Client: My target is the bacterial large ribosomal subunit protein bL9, and my binder is a 90-residue minibinder.

Target sequence: MKVILRKNFDQLGKVGDVVNVKDGYARNFLIPRQIAYQATVGNIRALEEEKKQIQKREAKELEEAQKLAVELEKVSVTIPVKVGEEDKIFGTVTNQMIADALKEKGFDIDKRKIEITEQIKSLGIYTVAVKLHSNVTASVKTWVVRE

Starting binder sequence: GLASPEDHRIFRESVVELNRLIDEVAAEVAAAKKEDAERLLGKVDEIDRRASATFERLKAKDDLREAAERFFFRQFERLEALFIRLQKLQ

Folding the sequences together gives this model.
Amino acid sequence: MKVILRKNFDQLGKVGDVVNVKDGYARNFLIPRQIAYQATVGNIRALEEEKKQIQKREAKELEEAQKLAVELEKVSVTIPVKVGEEDKIFGTVTNQMIADALKEKGFDIDKRKIEITEQIKSLGIYTVAVKLHSNVTASVKTWVVRE
Amino acid sequence: GLASPEDHRIFRESVVELNRLIDEVAAEVAAAKKEDAERLLGKVDEIDRRASATFERLKAKDDLREAAERFFFRQFERLEALFIRLQKLQ
């Protein structure tokens, strides 16, 4: 008899695994103790369909992130800042400033996904990382200029 | 419900008989070759059906349920182990 595990069971496998066991073991031990439930064609098919939908969604998200990264790497943002003596920045360039500048360019990016890897202490051109997906990061050229 | 004297007798007899039958088929499985697998799977299946039918009767008796569960769960585990070994021979 095929059963689907409801919980990890060292002798058989992990939760969600489909295993073939002796009928008496399933009917008299695993199923009554809610360790497993009978694997019907419908239950197996539903499990496989859910897994397929998750994989399809993840693939689509990755593709969309890759496309967005390509577009982001084509643009640059300009952050005007006040300067003190010797072109040193008065204040701090923040993720919010970069997110706002990206929004003006048509990109709605959560500031928490922006990573400023270089300390911005003076005017110049910097590369800022934008995490679009666990495996996709875009490099955005950032121009820090005098107000 | 409560167990009758007949239910108690069936349980005692089943303990002896199932231990004997499973011990015998386990010895055959330990010496088994690929050509024996289908025949021995048939024996395991017959013992499994007998154990399941007897357990179904005895678990319905409130005063026997716990004792029957302790004995029969062990027998189902033994039959599962033999089932896995015979499937690997095929």
């Amino acid at each position: 008899m095929k059963v689907i595990l409801r919980k990890n069971f060292d002798q058989l496998g992990k939760v969600g695994d489909v295993v073939n066991v002796k009928d008496g073991y399933a009917r008299n031990f695993l199923i009554p103790r809610q360790i497993a439930y009978q694997a019907t064609v419908g239950n197996i098919r539903a499990l496989e369909e859910e897994k397929k939908q998750i994989q399809k969604r993840e693939a689509k998200e990755l593709e969309e992130a890759q496309k967005l990264a390509v577009e982001l790497e084509k643009v640059s943002v300009t952050i005007p800042v006040k300067v003190g003596e010797e072109d040193k920045i008065f204040g701090t360039v923040t993720n919010q400033m970069i997110a706002d500048a990206l929004k003006e360019k048509g990109f709605d990016i959560d500031k928490r996904k922006i990573e400023i890897t270089e300390q911005i202490k003076s005017l110049g051109i910097y590369t800022v990382a934008v995490k679009l997906h666990s495996n996709v990061t875009a490099s955005v050229k950032t121009w820090v200029v005098r107000e | 419900g409560l167990a009758s004297p007949e239910d108690h007798r069936i349980f005692r007899e089943s303990v002896v008989e199932l231990n004997r039958l499973i011990d015998e088929v386990a010895a055959e499985v330990a010496a088994a070759k690929k050509e024996d697998a289908e025949r021995l799977l048939g024996k395991v299946d017959e013992i499994d059906r007998r154990a399941s039918a007897t357990f179904e009767r005895l678990k319905a008796k409130d005063d026997l349920r716990e004792a029957a569960e302790r004995f029969f769960f062990r027998q189902f585990e033994r039959l599962e182990a033999l089932f896995i070994r015979l499937q690997k021979l095929q």

Which site does the binder cover?

Consultant: It covers the target's helical residues Asp23, Gly24, Tyr25, Asn28 and Phe29, strand residues Asn20 and Val21, and loop residues Gln11, Leu12, Lys22 and Arg33, using its own second and third helices. All structures and binding changes here are computational predictions, not observations. Each mutant is built on and compared with the reference, the best design so far.

Client: Do Lys34Arg and Glu56Gln, both in the binder's second helix, make the association less stable?

Consultant: No, it is predicted to become more stable. Neither lysine nor arginine at 34 keeps contact with the target. Glu56 makes no lasting contact either, whereas Gln56 grazes the target's Asn28. A neutral amide may suit that neighbor, but the substitutions come together, so neither can take the credit. Both are carried into the new reference.

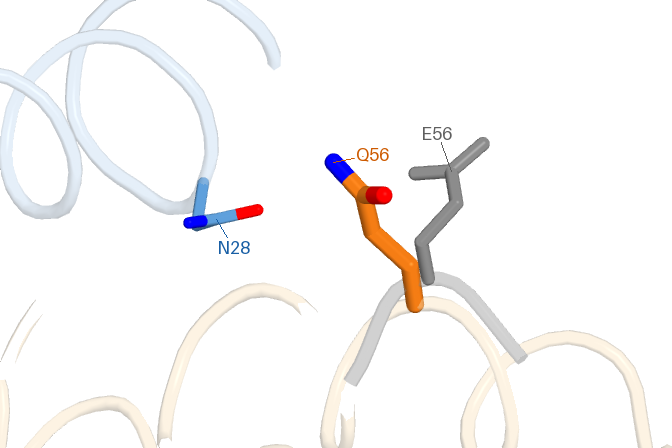
Glu56Gln beside the target's Asn28, with the old side chain gray, the new one orange and target residues blue. Each close-up shows one of several predicted models, with close polar atoms joined by dashes; the description keeps to bonds found in a majority of the models.

Client: Is Phe76Tyr, in the third helix, harmful or helpful?

Consultant: Very harmful, the model suggests. Phe76 lies against the target's Gly24, Tyr25 and Asn28, and with tyrosine the binder cannot be placed reliably. An added hydroxyl may be costly to bury there, though that is only an inference.

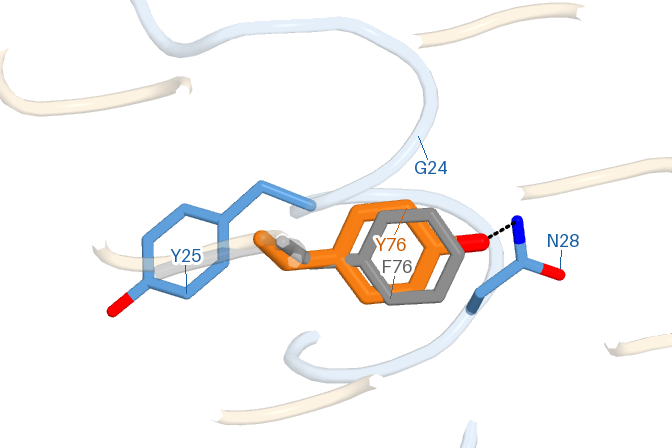
Phe76Tyr with the target's Gly24, Tyr25 and Asn28.

Client: What would you expect Asp48Met to do to binding strength, if anything?

Consultant: Probably weaken it greatly. From the second helix, Asp48 rests against the target's Lys22, forms a salt bridge with it and hydrogen-bonds to the backbone of Gly24. Methionine has neither the charge nor a comparable acceptor, which plausibly explains why no dependable binding arrangement emerges.

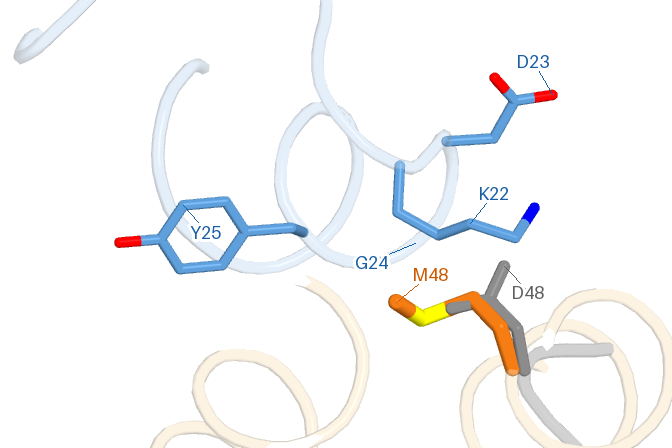
Asp48Met laid onto the reference pose, with the target's Lys22, Asp23, Gly24 and Tyr25.

Client: What's the effect of Phe55Gln with Phe83Tyr on binding?

Consultant: Negative, and strongly so in the prediction. Phe55, in the second helix, covers the target's Asn28, while Phe83, in the third, lies across Asn20, Val21 and Lys22. Both positions become more polar, and the mutant's placement is uncertain. Either substitution could be responsible.

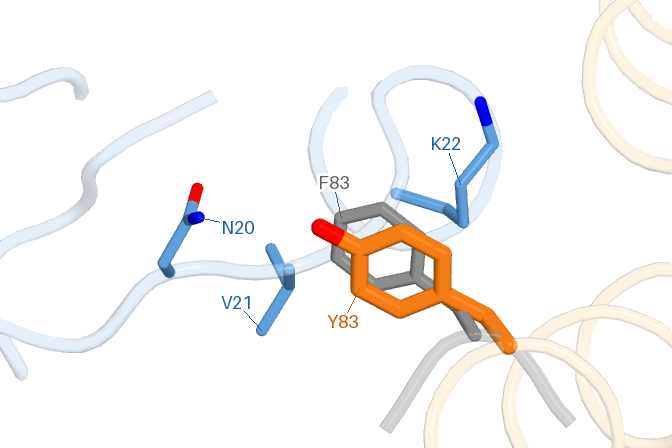
Phe83Tyr with the target's Asn20, Val21 and Lys22.

Client: Classify the effect of Glu80Ala with Phe83Tyr on affinity: enhancing, neutral or detrimental?

Consultant: Severely detrimental, as computed. Glu80, in the third helix, touches the target's Val21 and Tyr25 and hydrogen-bonds to the backbone of Lys22. Alanine has little bulk and no side-chain hydrogen bonding, and the model finds no trustworthy fit. With Phe83Tyr also present, I cannot blame alanine alone.

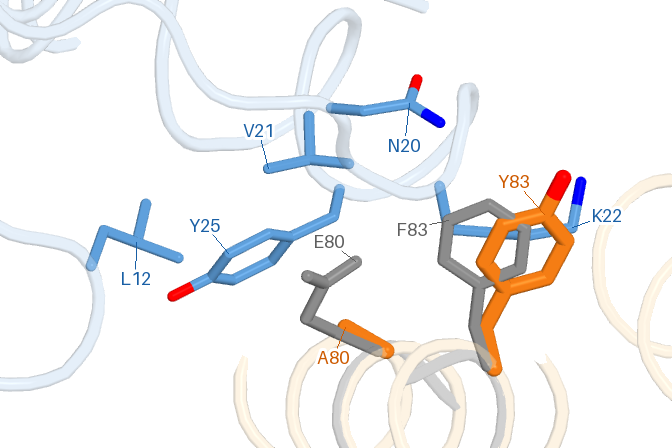
Glu80Ala and Phe83Tyr laid onto the reference pose, with the target's Leu12, Asn20, Val21, Lys22 and Tyr25.

Client: Do Glu80Val and Gln87His improve complementarity at the interface?

Consultant: No, predicted binding worsens sharply, leaving no reliable pose. Valine offers more nonpolar surface than alanine but still cannot replace Glu80's hydrogen bond to the target backbone. Gln87, further along the third helix, only brushes the target's Asn20, so I suspect position 80 more, without being able to clear the histidine.

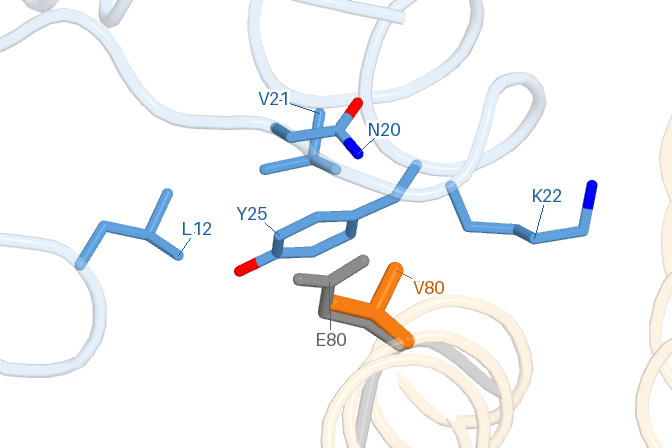
Glu80Val laid onto the reference pose, with the target's Leu12, Asn20, Val21, Lys22 and Tyr25.

Client: Do Asp45Leu and Glu77Asp destabilize the association?

Consultant: Yes, it is expected to be far less stable. Asp45, in the second helix, sits against the target's Lys22 and pairs with its charge, which leucine cannot do. Glu77, in the third, leans on the target's Tyr25, and aspartate has less reach. The lost salt bridge is a reasonable suspect, but the predicted complex is too uncertain to tell.

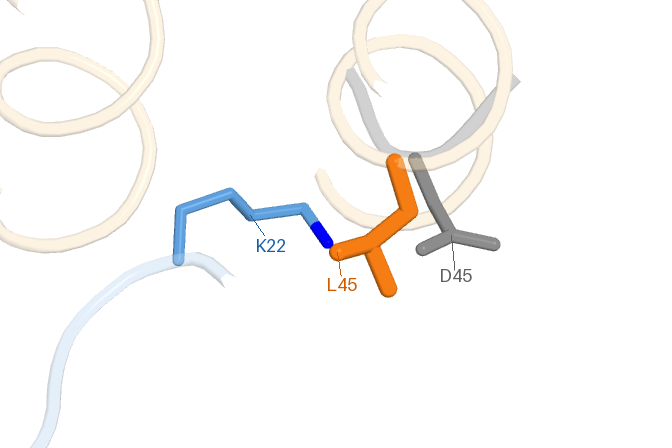
Asp45Leu laid onto the reference pose, with the target's Lys22.

Client: Are Asp45Glu and Phe83Trp harmful or helpful?

Consultant: Very harmful, going by the model, which cannot settle on a pose. Both keep their chemical class while growing. Glutamate may misplace the charge that meets the target's Lys22, or tryptophan may fit poorly over Asn20, Val21 and Lys22. Preserving charge and aromatic character is not enough in this pair.

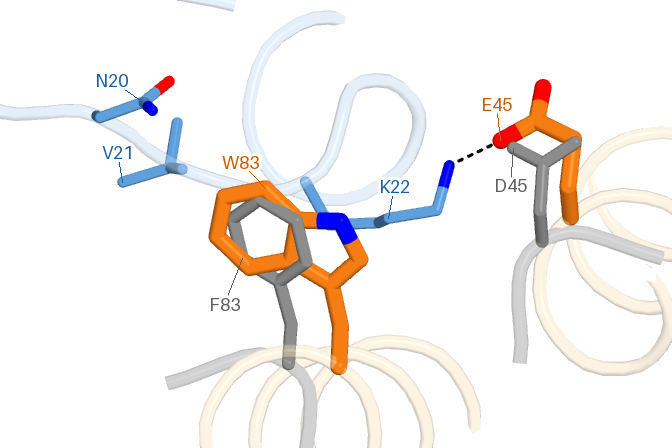
Phe83Trp and Asp45Glu with the target's Asn20, Val21 and Lys22.

Client: What should Asp45Ser with Phe73Asn do to binding strength?

Consultant: Probably weaken it a great deal. Serine gives up the salt bridge to the target's Lys22. Phe73, in the third helix, lies against the target's Phe29 and Arg33, and asparagine offers much less surface. The mutant has no convincing placement, perhaps because two separate parts of the interface lose support.

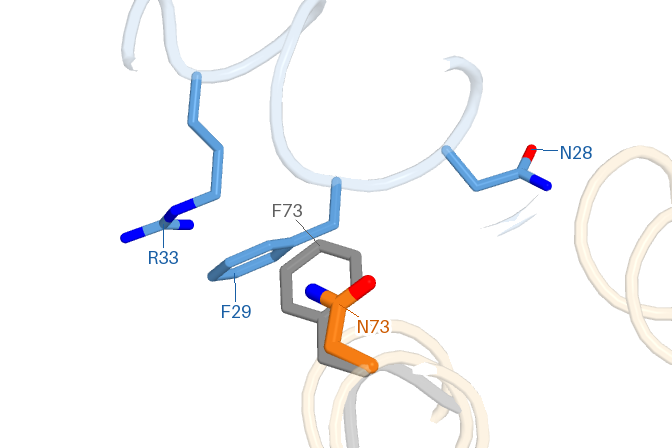
Phe73Asn laid onto the reference pose, with the target's Asn28, Phe29 and Arg33.

Client: What's the effect of Phe76Tyr with Glu77Arg?

Consultant: Negative, clearly so in the prediction, though milder than Phe76Tyr alone. Tyr76 keeps the contacts with the target's Gly24, Tyr25 and Asn28 and adds a hydrogen bond to Asn28, while Arg77 still touches Tyr25. Elsewhere, the binder's Asp45 stops packing against the target's Lys22, and Asp48 loses its salt bridge to it. So tyrosine can fit, but apparently at a cost that its new bond does not repay. Why arginine softens the loss is unclear.

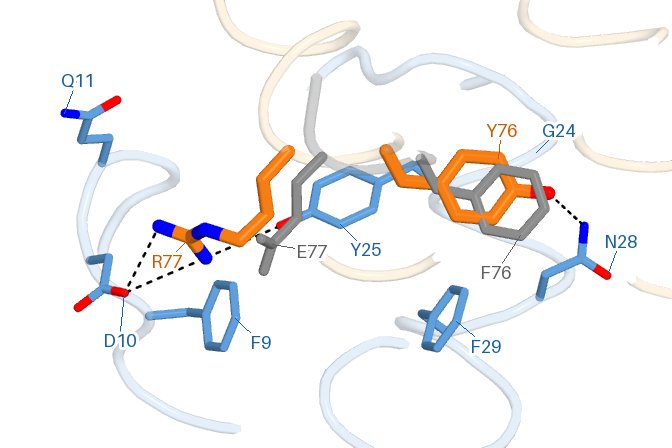
Phe76Tyr and Glu77Arg with the target's Phe9, Asp10, Gln11, Gly24, Tyr25, Asn28 and Phe29.

Client: How would you classify Glu77Val: enhancing, neutral or detrimental?

Consultant: Neutral, as modelled. Valine rests on the target's Tyr25 much as glutamate does, suggesting that this contact needs no negative charge. With no clear gain, the reference keeps Glu77.

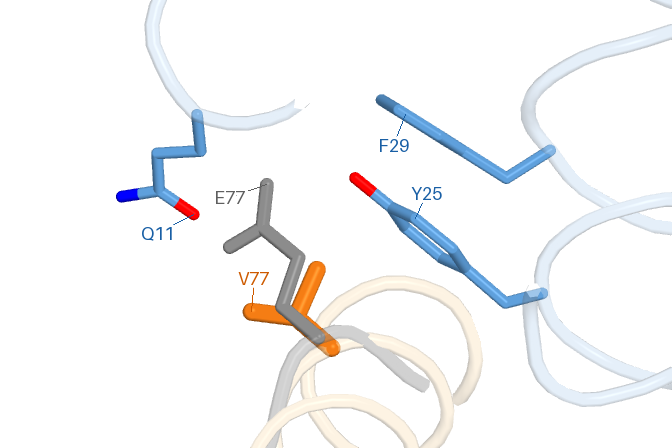
Glu77Val with the target's Gln11, Tyr25 and Phe29.

Client: Do Phe55Leu and Phe76Leu improve the fit to the target?

Consultant: No, computed binding is much worse, and the binder's position becomes uncertain. Both phenylalanines contact the target's Asn28, with Phe76 also covering Gly24 and Tyr25. Leucine stays hydrophobic but lacks a broad, flat face, so shape probably matters at one or both positions.

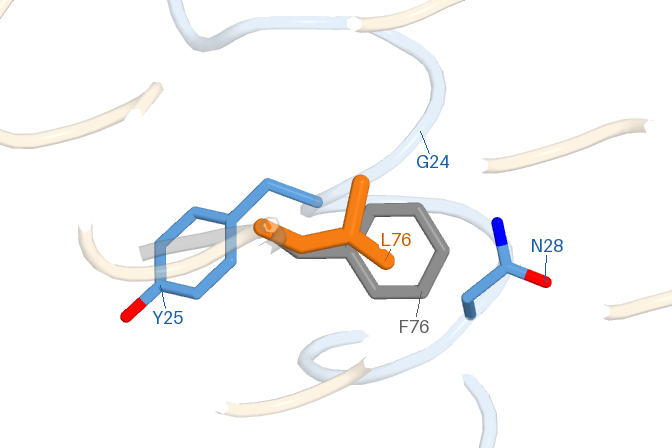
Phe76Leu with the target's Gly24, Tyr25 and Asn28.

Client: Does Ser52Ala make the association less stable?

Consultant: Yes, much less stable in the prediction. Ser52, in the second helix, hydrogen-bonds to the target's Asn28. Alanine removes only the hydroxyl and generally favors helices, yet no credible pose remains. That points to the hydrogen bond as an important anchor.

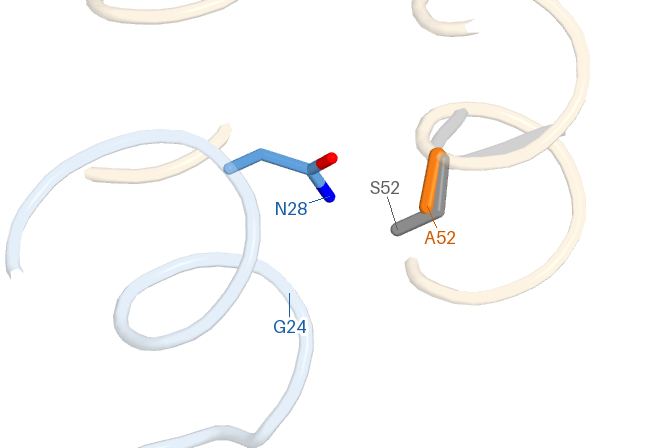
Ser52Ala laid onto the reference pose, with the target's Gly24 and Asn28.

Client: Is Leu41Asp with Phe83Tyr harmful or helpful?

Consultant: Very harmful, apparently, with no reliably modelled complex. Leu41, in the second helix, has no lasting target contact, though aspartate could disturb the binder's own fold. Tyr83 again alters the ring over the target's Asn20, Val21 and Lys22. Every mutant carrying it so far fares badly, which is suggestive, but each has a second substitution.

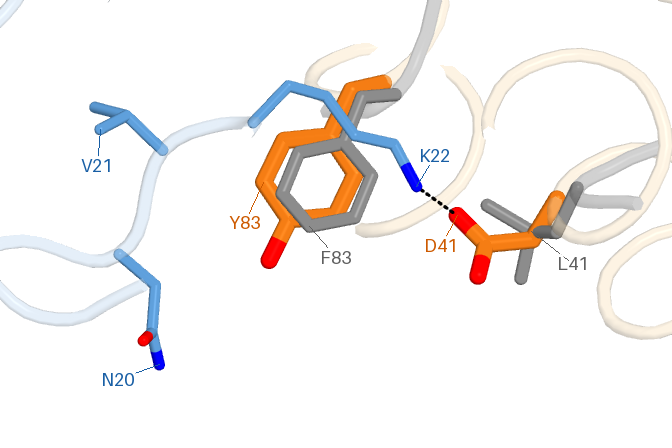
Phe83Tyr and Leu41Asp with the target's Asn20, Val21 and Lys22.

Client: What would you expect from Phe73Met for binding strength?

Consultant: Probably a clear weakening. Phe73 contacts the target's Phe29 and Arg33, whereas methionine keeps Phe29, picks up Asn28 and loses Arg33. An aromatic ring can lie against both another ring and an arginine, and a flexible chain seems an incomplete replacement.

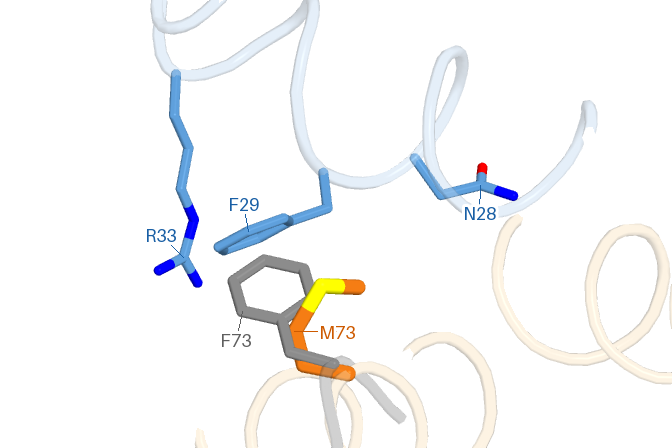
Phe73Met with the target's Asn28, Phe29 and Arg33.

Client: And the effect of Phe83Met?

Consultant: Negative, by a large predicted margin. Without the ring across the target's Asn20, Val21 and Lys22, the binder has no well-defined placement. This substitution stands alone, so position 83 itself matters, and I infer that it needs phenylalanine's shape as well as its hydrophobicity.

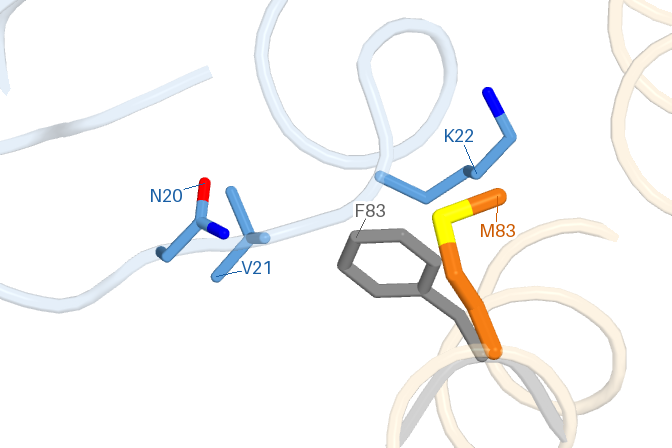
Phe83Met laid onto the reference pose, with the target's Asn20, Val21 and Lys22.

Client: Is Glu80Asn enhancing, neutral or detrimental for affinity?

Consultant: Strongly enhancing, according to the prediction. Asparagine keeps glutamate's contacts with the target's Val21 and Tyr25 and a hydrogen bond to the Lys22 backbone, so the contacts alone do not explain the gain. A shorter, neutral amide may be cheaper to bury than a carboxylate while still bonding to the backbone, which alanine and valine side chains cannot do. This mutant becomes the reference.

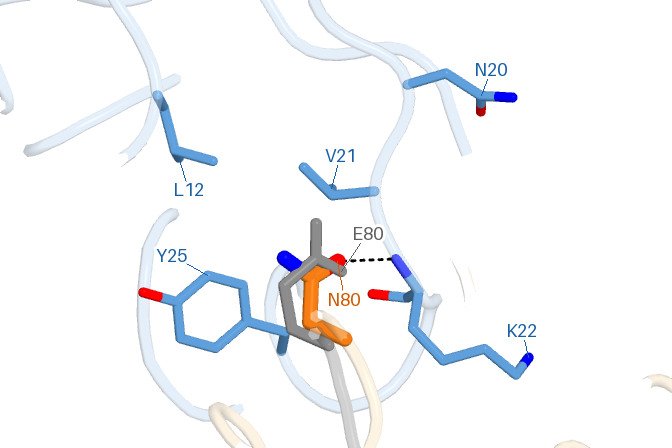
Glu80Asn with the target's Leu12, Asn20, Val21, Lys22 and Tyr25.

Client: Which design is best overall?

Consultant: The one combining Lys34Arg, Glu56Gln and Glu80Asn, which is predicted to bind far better than the start. Its interface is modelled with confidence and includes hydrogen bonds from Gln56 to the target's Asn28 and from Gln87 to the target's Asn20.

Final binder sequence: GLASPEDHRIFRESVVELNRLIDEVAAEVAAAKREDAERLLGKVDEIDRRASATFQRLKAKDDLREAAERFFFRQFERLNALFIRLQKLQ

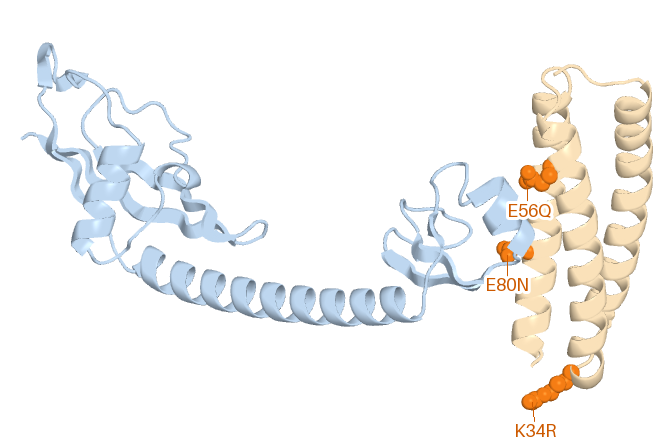
The final complex, with the target pale blue, the binder pale orange and side chains that differ from the start as orange spheres.

Client: What does this target want from a binder?

Consultant: The predictions favor Asp45 and Asp48 pairing with the target's Lys22, with Val44 packed alongside and Asp48 also bonding to the Gly24 backbone. At the target's Asn28, they favor the small hydroxyl of Ser52, with Gln56 as a possible helper. Binder position 80 does best with a short, neutral amide that reaches the Lys22 backbone.

They also favor phenylalanine at binder position 73 against Phe29 and Arg33, at 76 over Gly24, Tyr25 and Asn28, and at 83 across Asn20, Val21 and Lys22. Phe55 on Asn28 looks worth keeping, although, like Asp45, it is only ever changed in pairs. Position 77 is more forgiving and accepts valine.

The predictions argue against replacing those rings with flexible, smaller or more polar side chains, removing the polar anchors, or gaining a hydrogen bond at the expense of the contacts around the target's Lys22.